# A minibinder against ApaG

The target is the Co2+/Mg2+ efflux protein ApaG from a Marinimicrobia bacterium.

Target sequence: MNKLDKINISCKSSYLEQRSDKSKHLYFFVYNIQILNESVKAYQLLSRYWEITDSNQNKQIIKGDGVVGEQPIIEPKQKFSYNSFCPLKTQFGTMKGYYIFRENSSGDEYKVKIPEFVLTVPNSIN

Starting minibinder: MSEYAKDLKKVKKAMEAIKSFLKDEIGYSDDEVAEIYGLLKEELKRKGLKDFKLEVDIPGKNRKAKIWREKIDGENEFFAMVVVNGEMWDLGEY

Backbone model:
Amino acid sequence: MNKLDKINISCKSSYLEQRSDKSKHLYFFVYNIQILNESVKAYQLLSRYWEITDSNQNKQIIKGDGVVGEQPIIEPKQKFSYNSFCPLKTQFGTMKGYYIFRENSSGDEYKVKIPEFVLTVPNSIN
Amino acid sequence: MSEYAKDLKKVKKAMEAIKSFLKDEIGYSDDEVAEIYGLLKEELKRKGLKDFKLEVDIPGKNRKAKIWREKIDGENEFFAMVVVNGEMWDLGEY
């Protein structure tokens, strides 16, 4: 079995009120991705796939090589982290997707799911 | 507009995004962002748009700004990132 063991992805988000403009239906969010390699092998992040869904059920697909212009090699027990922005036209939305990793010792590739997380303006739930 | 002119316009937008981020979100002074923008302009002049990637060091330890090109759906798209205060920031597509 070639399942990728113990690549742990965690996601946090927050609303950027200073960059948002409710009158223009522009809601900016920042999100942080942390990737922890708990395995004994090194993995290289090759590509990303994102599915962004807003409150009107409009979907945006983002895919590309690496993250932040890099294809980092994450050594055993090491962490890689980055911040990014997501503009929405609605006060609520979701992000989910996956990364493709390559096990450097074998060349085998693995799809690792990114846990779905919410983008929301505080108090809009009321 | 020529393909070169379109690409140059996108690169300049990415450079403005770096400037705005460093000033507005990180708190660099006007003089500091002008210096960093100048470094980006000089590197763009030196490298041109062929096989495009710009990378400059920002004043301070382990700080940098980068602009690079990716081809998406047959079009050149330009991306920006910065590393400041120990964090990597993806500034997006331009």

The structures and outcomes described here are all computed predictions, and none has been measured in the laboratory.

## The binder's second and fourth strands

The W68N variant looks, in the prediction, like a worse binder than the starting sequence, which remains the working design. Binder W68, on strand 2, lies across target loop residues V68 and G69. Asparagine stays against G69 and hydrogen bonds to its backbone but loses V68, and binder F21 leaves target F85. The new bond probably cannot repay the lost nonpolar contact.

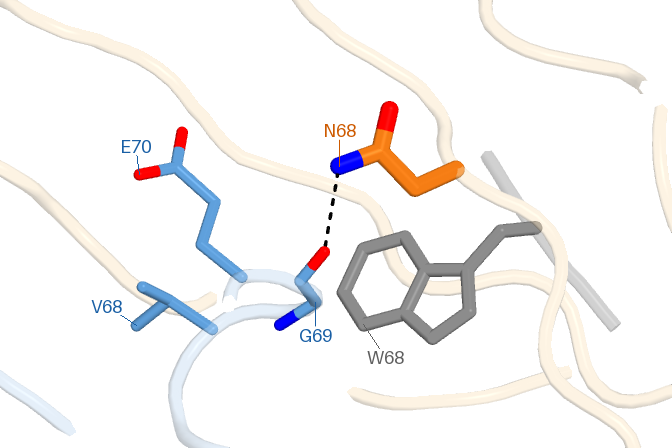
W68N beside target V68, G69 and E70, with the old side chain in gray, the new one in orange and target residues in blue. In every panel, a dashed line is a polar contact in that particular model; the text follows the consensus of the predictions, so the two can differ.

M81A + M88K + E93Q may make the binder more potent, by prediction, and this candidate becomes the working design. On strand 4, K88 keeps methionine's contacts with target F80 and Y82 and its backbone bonds to N83, while adding contact with V68 and a salt bridge to target E70. Lysine suits such a site, with a hydrocarbon stem for the nonpolar residues and a charged tip for the acid. On strand 3, A81 settles against target V68, which methionine only grazed, and binder K66 gains a bond to that valine's backbone. Position 93 makes no steady contact either way. The salt bridge is an attractive explanation, but the replacements cannot be credited separately.

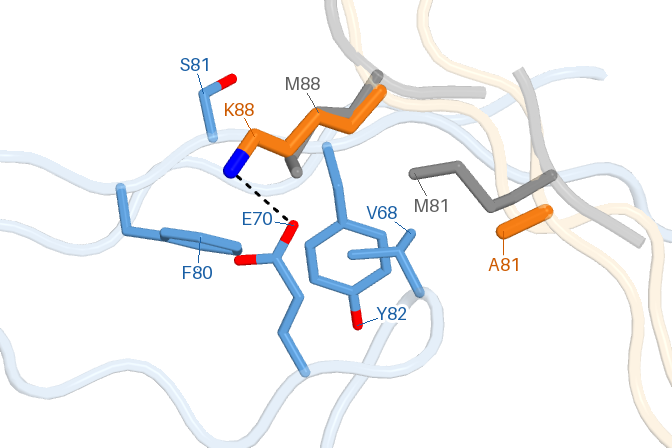
M88K and M81A with target V68, E70, F80 and Y82.

L91W yields a binder predicted to grip far less firmly than the working design. Binder L91, on strand 4, rests against target F85, whereas the tryptophan variant has no reliable placement on the target. The larger ring may simply not fit.

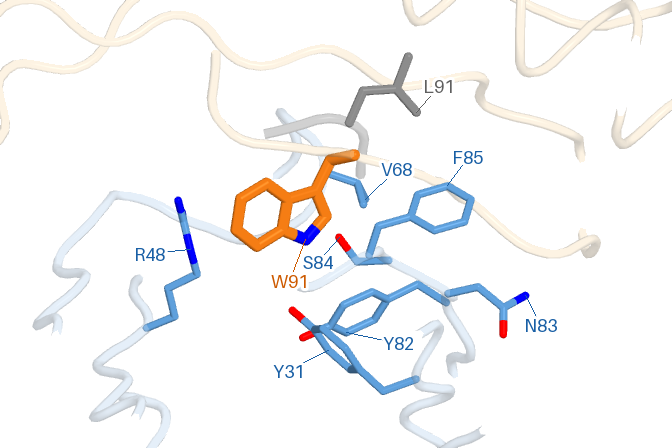
L91W with target R48, S84 and F85 among the surrounding residues.

One would expect E70D + W89L + L91P to bind much more weakly than the working design, and no convincing complex emerges. Originally, binder E70 on strand 2 touches target G64 and D65 and bonds to the D65 backbone, W89 covers target V30, N83 and F85, and L91 meets F85. Aspartate shortens the reach, leucine covers less surface, and proline lacks the amide hydrogen used in strand pairing. Any of these could be responsible.

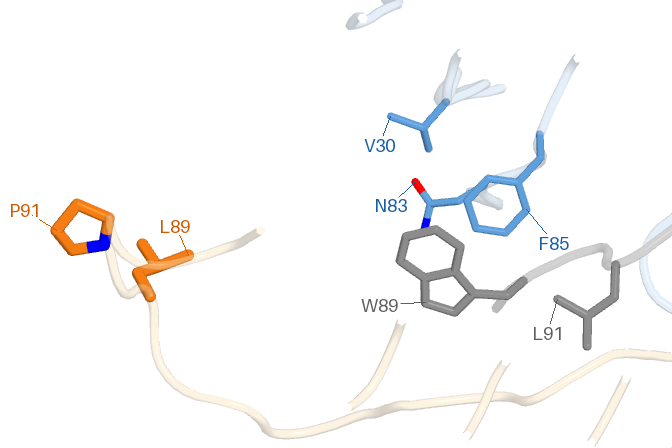
W89L and L91P, overlaid on the working design's pose, with target V30, N83 and F85.

The W68Q change seems to hurt predicted binding badly. Like asparagine, glutamine retains target G69 but loses V68, and binder K66 also loses its bond to the V68 backbone. Both amides fall short, suggesting that this loop prefers a broad nonpolar face.

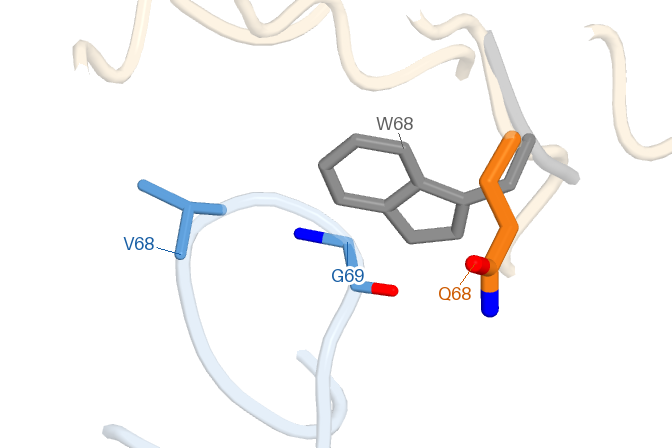
W68Q with target V68 and G69.

## The first helix and the edge of the sheet

F21R is a predicted step back from the working design. Binder F21, in helix 1, sits against target F85, which arginine only brushes. Binder E70 also comes away from target D65. A flexible, charged side chain is probably a poor substitute in this aromatic pairing.

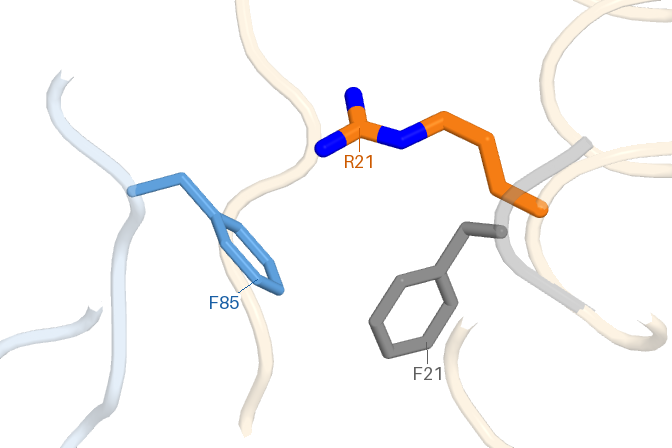
F21R with target F85.

The E25K + A81E + W89Y variant is modelled as a far worse binder than the working design, with no trustworthy docking. Lysine puts a positive charge where binder E25, in helix 1, formed a salt bridge with target R19. Glutamate brings a charge to the snug contact between binder A81 and target V68, and tyrosine offers less surface than W89 to target V30 and F85. Each is a plausible liability, but their shares are unknown.

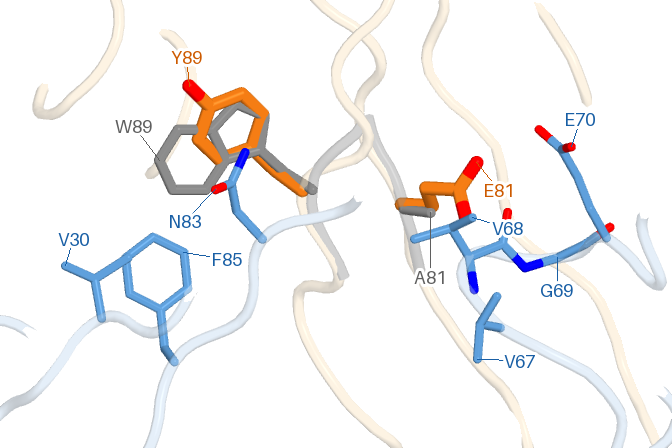
W89Y and A81E, overlaid on the working design's pose, with target V30, V68, N83 and F85.

D90R is predicted to leave the binder less potent than the working design. Binder D90, on strand 4, pairs its backbone with target N83 and hydrogen bonds to S84. Arginine keeps these interactions and adds bonds to the F85 backbone, but brings its charge near target R48. Binder E70 now forms a salt bridge with R48 and gives up target G64 and the D65 backbone. Repulsion and this rearrangement may outweigh the extra bonds.

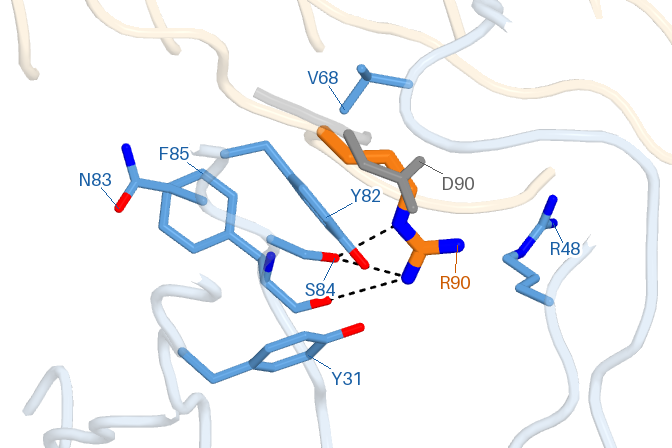
D90R with target R48, N83, S84 and F85.

E25Q yields a binder predicted to hold about as firmly as the working design, so it is not carried forward. The salt bridge to target R19 disappears, and glutamine only skims target L16, R19 and F85. That ion pair apparently contributes little, as is common when charges remain exposed to water.

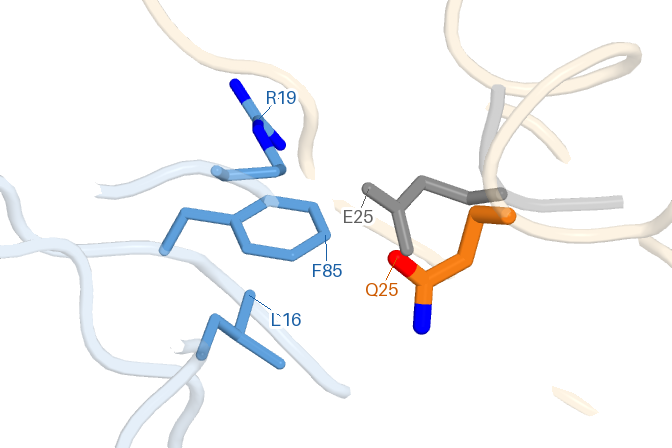
E25Q with target L16, R19 and F85.

## Around the target's V68 and E70

One would expect E70R + A81L + E87P to bind far more weakly than the working design, and its position on the target is unresolved. Binder E70 lay near the like charge of target D65, so arginine might seem sensible, but the glutamate also bonded to that residue's backbone, and target R48 is nearby. Leucine adds bulk where binder A81 met target V68. Proline removes the side chain of binder E87, which hydrogen bonded to target N83, and may distort strand 4. The charge reversal cannot be judged alone.

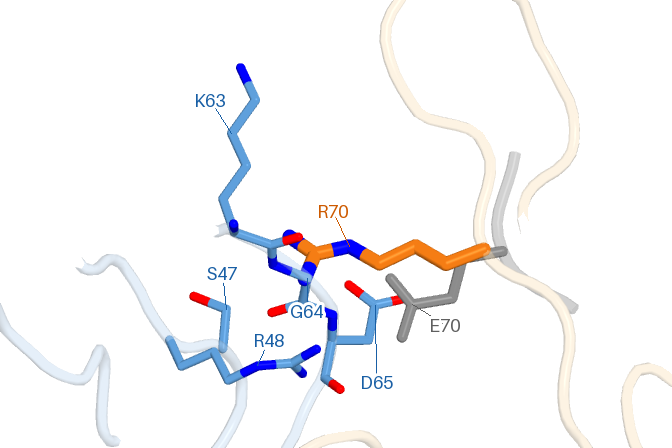
E70R, overlaid on the working design's pose, with target R48, G64 and D65.

The F21A + A81M + K88E change seems very damaging in the prediction, which finds no dependable binding arrangement. Alanine removes the ring that met target F85, methionine restores bulk beside target V68, and glutamate places an acid where binder K88 paired with target E70. The starting design accommodated M81, so charge repulsion and the missing ring are the likelier suspects, though neither is isolated.

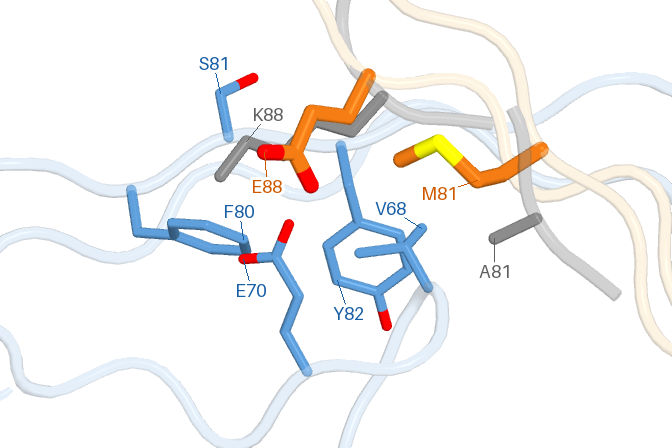
K88E and A81M with target V68, E70, F80 and Y82.

L39K + F52L + V83E is a predicted improvement and becomes the working design. Binder position 39, in helix 2, and position 52, in a loop, make no steady target contact before or after. On strand 3, valine made none either, and E83 merely brings a like charge near target E70. The contacts do not explain this gain; an effect on the binder's own fold is possible.

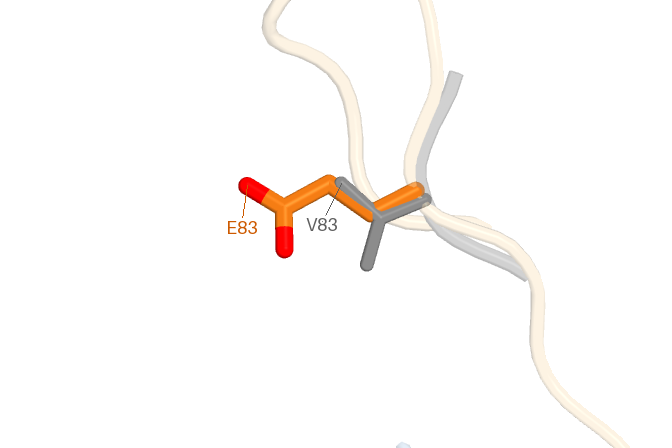
V83E on the binder, with no target residue close enough to be drawn.

The K88V variant looks like a worse binder than the working design when modelled. Valine keeps the backbone bonds to target N83 and touches target V68 and Y82, but loses F80 and the salt bridge to target E70. Binder A81 also leaves target V68, and binder E70 leaves target D65. With strand pairing intact, this points to lysine's reach and charge as useful features.

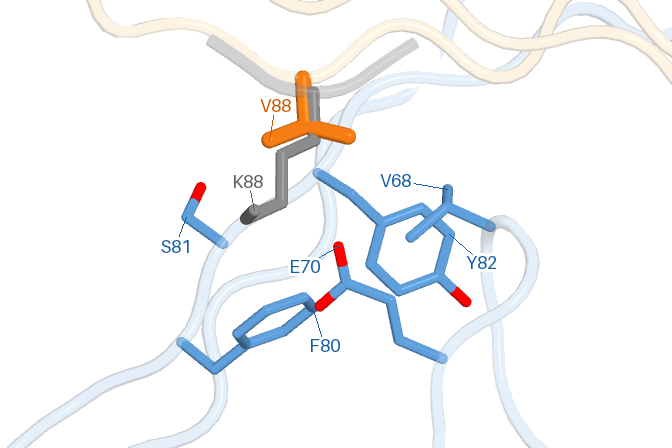
K88V with target V68, E70, F80 and Y82.

W68F + K88S + D90Q may leave the binder far less potent than the working design, according to the prediction. Binder F68 still covers target V68 and G69. S88 retains its backbone bonds and its contact with target V68, but loses target F80, Y82 and the salt bridge to E70. Binder Q90 reaches target V68 and bonds to its backbone, while its bond to S84 now involves backbone. The losses at binder position 88 echo the valine result, although the other replacements may contribute.

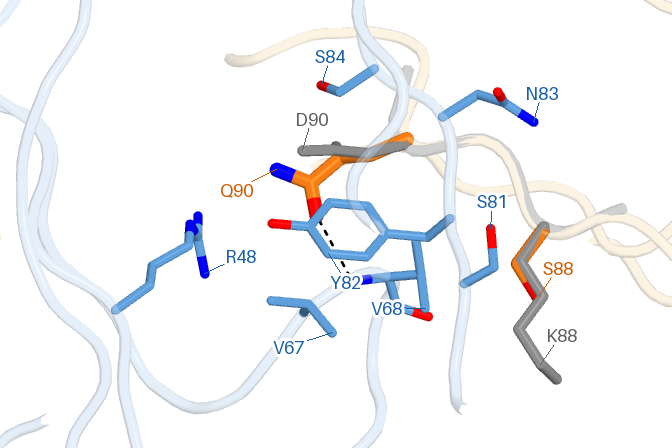
K88S and D90Q with target V68, Y82, N83 and S84.

## The binder's third and fourth strands

F79N yields a binder predicted to grip more firmly, and it becomes the working design. This strand 3 position only grazes target R48, whether as phenylalanine or asparagine. Elsewhere, binder E25 gains contact with target F85 and binder Q93 bonds to the target K63 backbone. Binder K88 gives up target Y82 and one of its bonds to N83, and binder D90 loses a bond to S84. The benefit may come from a small resettling of the interface, since the local contact does not explain it.

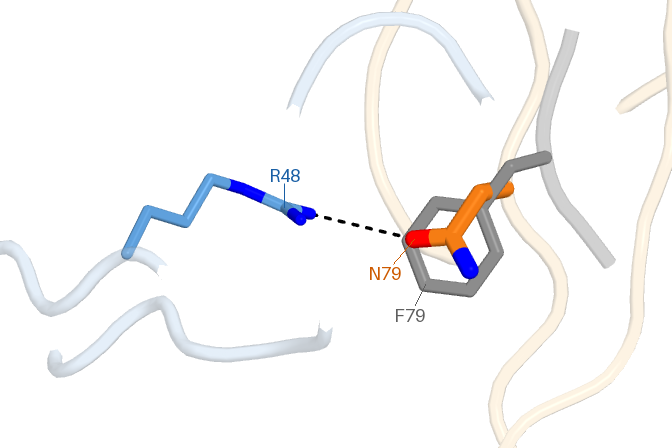
F79N with target R48.

One would expect E25P + E87D + K88T to bind much more weakly than the working design, and no credible complex forms. Proline replaces a residue touching target R19 and F85 and could disrupt helix 1. Aspartate shortens the side chain that bonded to target N83, and threonine lacks the length and charge with which binder K88 reached target F80 and E70. The blame cannot be apportioned.

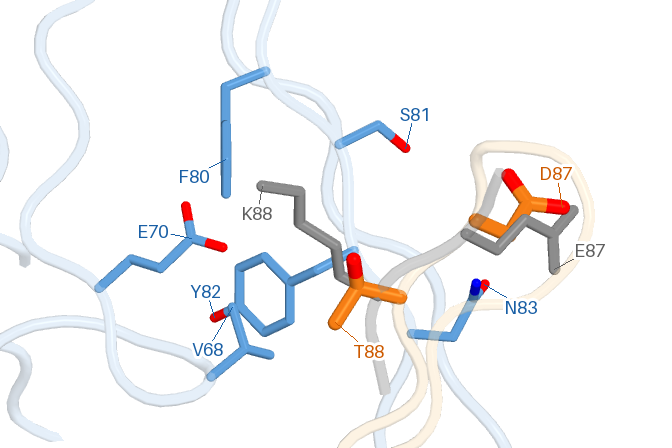
K88T and E87D with target E70, F80, Y82 and N83.

The K88Y change seems to hurt predicted binding severely. Tyrosine touches target V68, E70, F80 and Y82 and keeps the backbone pairing with N83, yet it cannot form the salt bridge. Binder K66 also loses its bond to the target V68 backbone. Since both a small and a large uncharged side chain fall short here, filling the space is probably no substitute for a flexible, positive one.

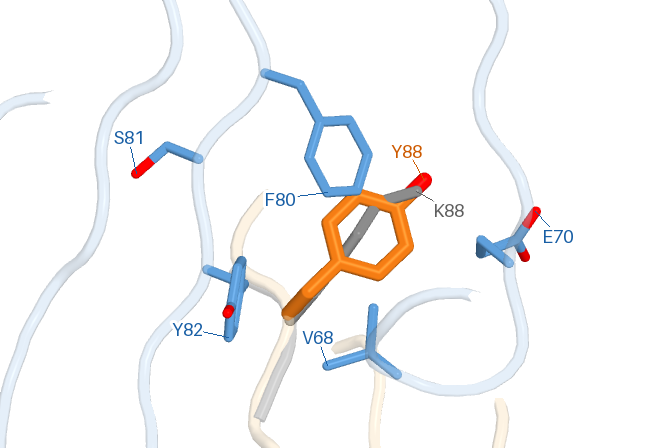
K88Y with target V68, E70, F80 and Y82.

## The whole interface

The best design carries L39K + F52L + F79N + M81A + V83E + M88K + E93Q. It is predicted to bind far better than the starting design, with a confidently modelled interface.

Final sequence: MSEYAKDLKKVKKAMEAIKSFLKDEIGYSDDEVAEIYGKLKEELKRKGLKDLKLEVDIPGKNRKAKIWREKIDGENEFNAAVEVNGEKWDLGQY

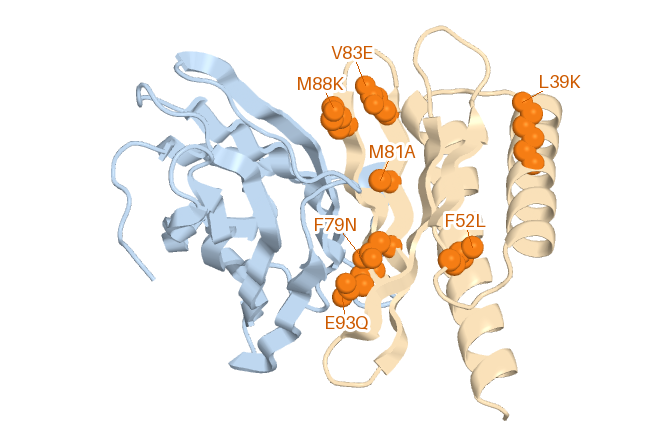
The final complex, with the target in pale blue, the binder in pale orange and side chains that differ from the start as orange spheres.

The predictions favor a binder whose fourth strand pairs with the target backbone at N83, through binder positions 88 and 90. Position 88 does best with lysine, lying along target V68 and F80 and ending at target E70. Beside target V68 and G69, binder position 68 favors tryptophan over polar amides. Around target F85, the favored cluster is binder F21, W89 and L91, although W89 is never varied alone. The best design also has a small residue at binder position 81, supported only by combined replacements, and asparagine rather than phenylalanine at 79. The charge at binder position 25 appears dispensable.

The predictions argue against an uncharged residue at binder position 88, arginine at 21 or at 90 beside target R48, and tryptophan at 91. Prolines in the contacting strand and helix are suspect too, though they appear only alongside other replacements. Extra hydrogen bonds or contacts do not by themselves improve predicted binding when they come at the expense of nonpolar cover or the salt bridge to target E70.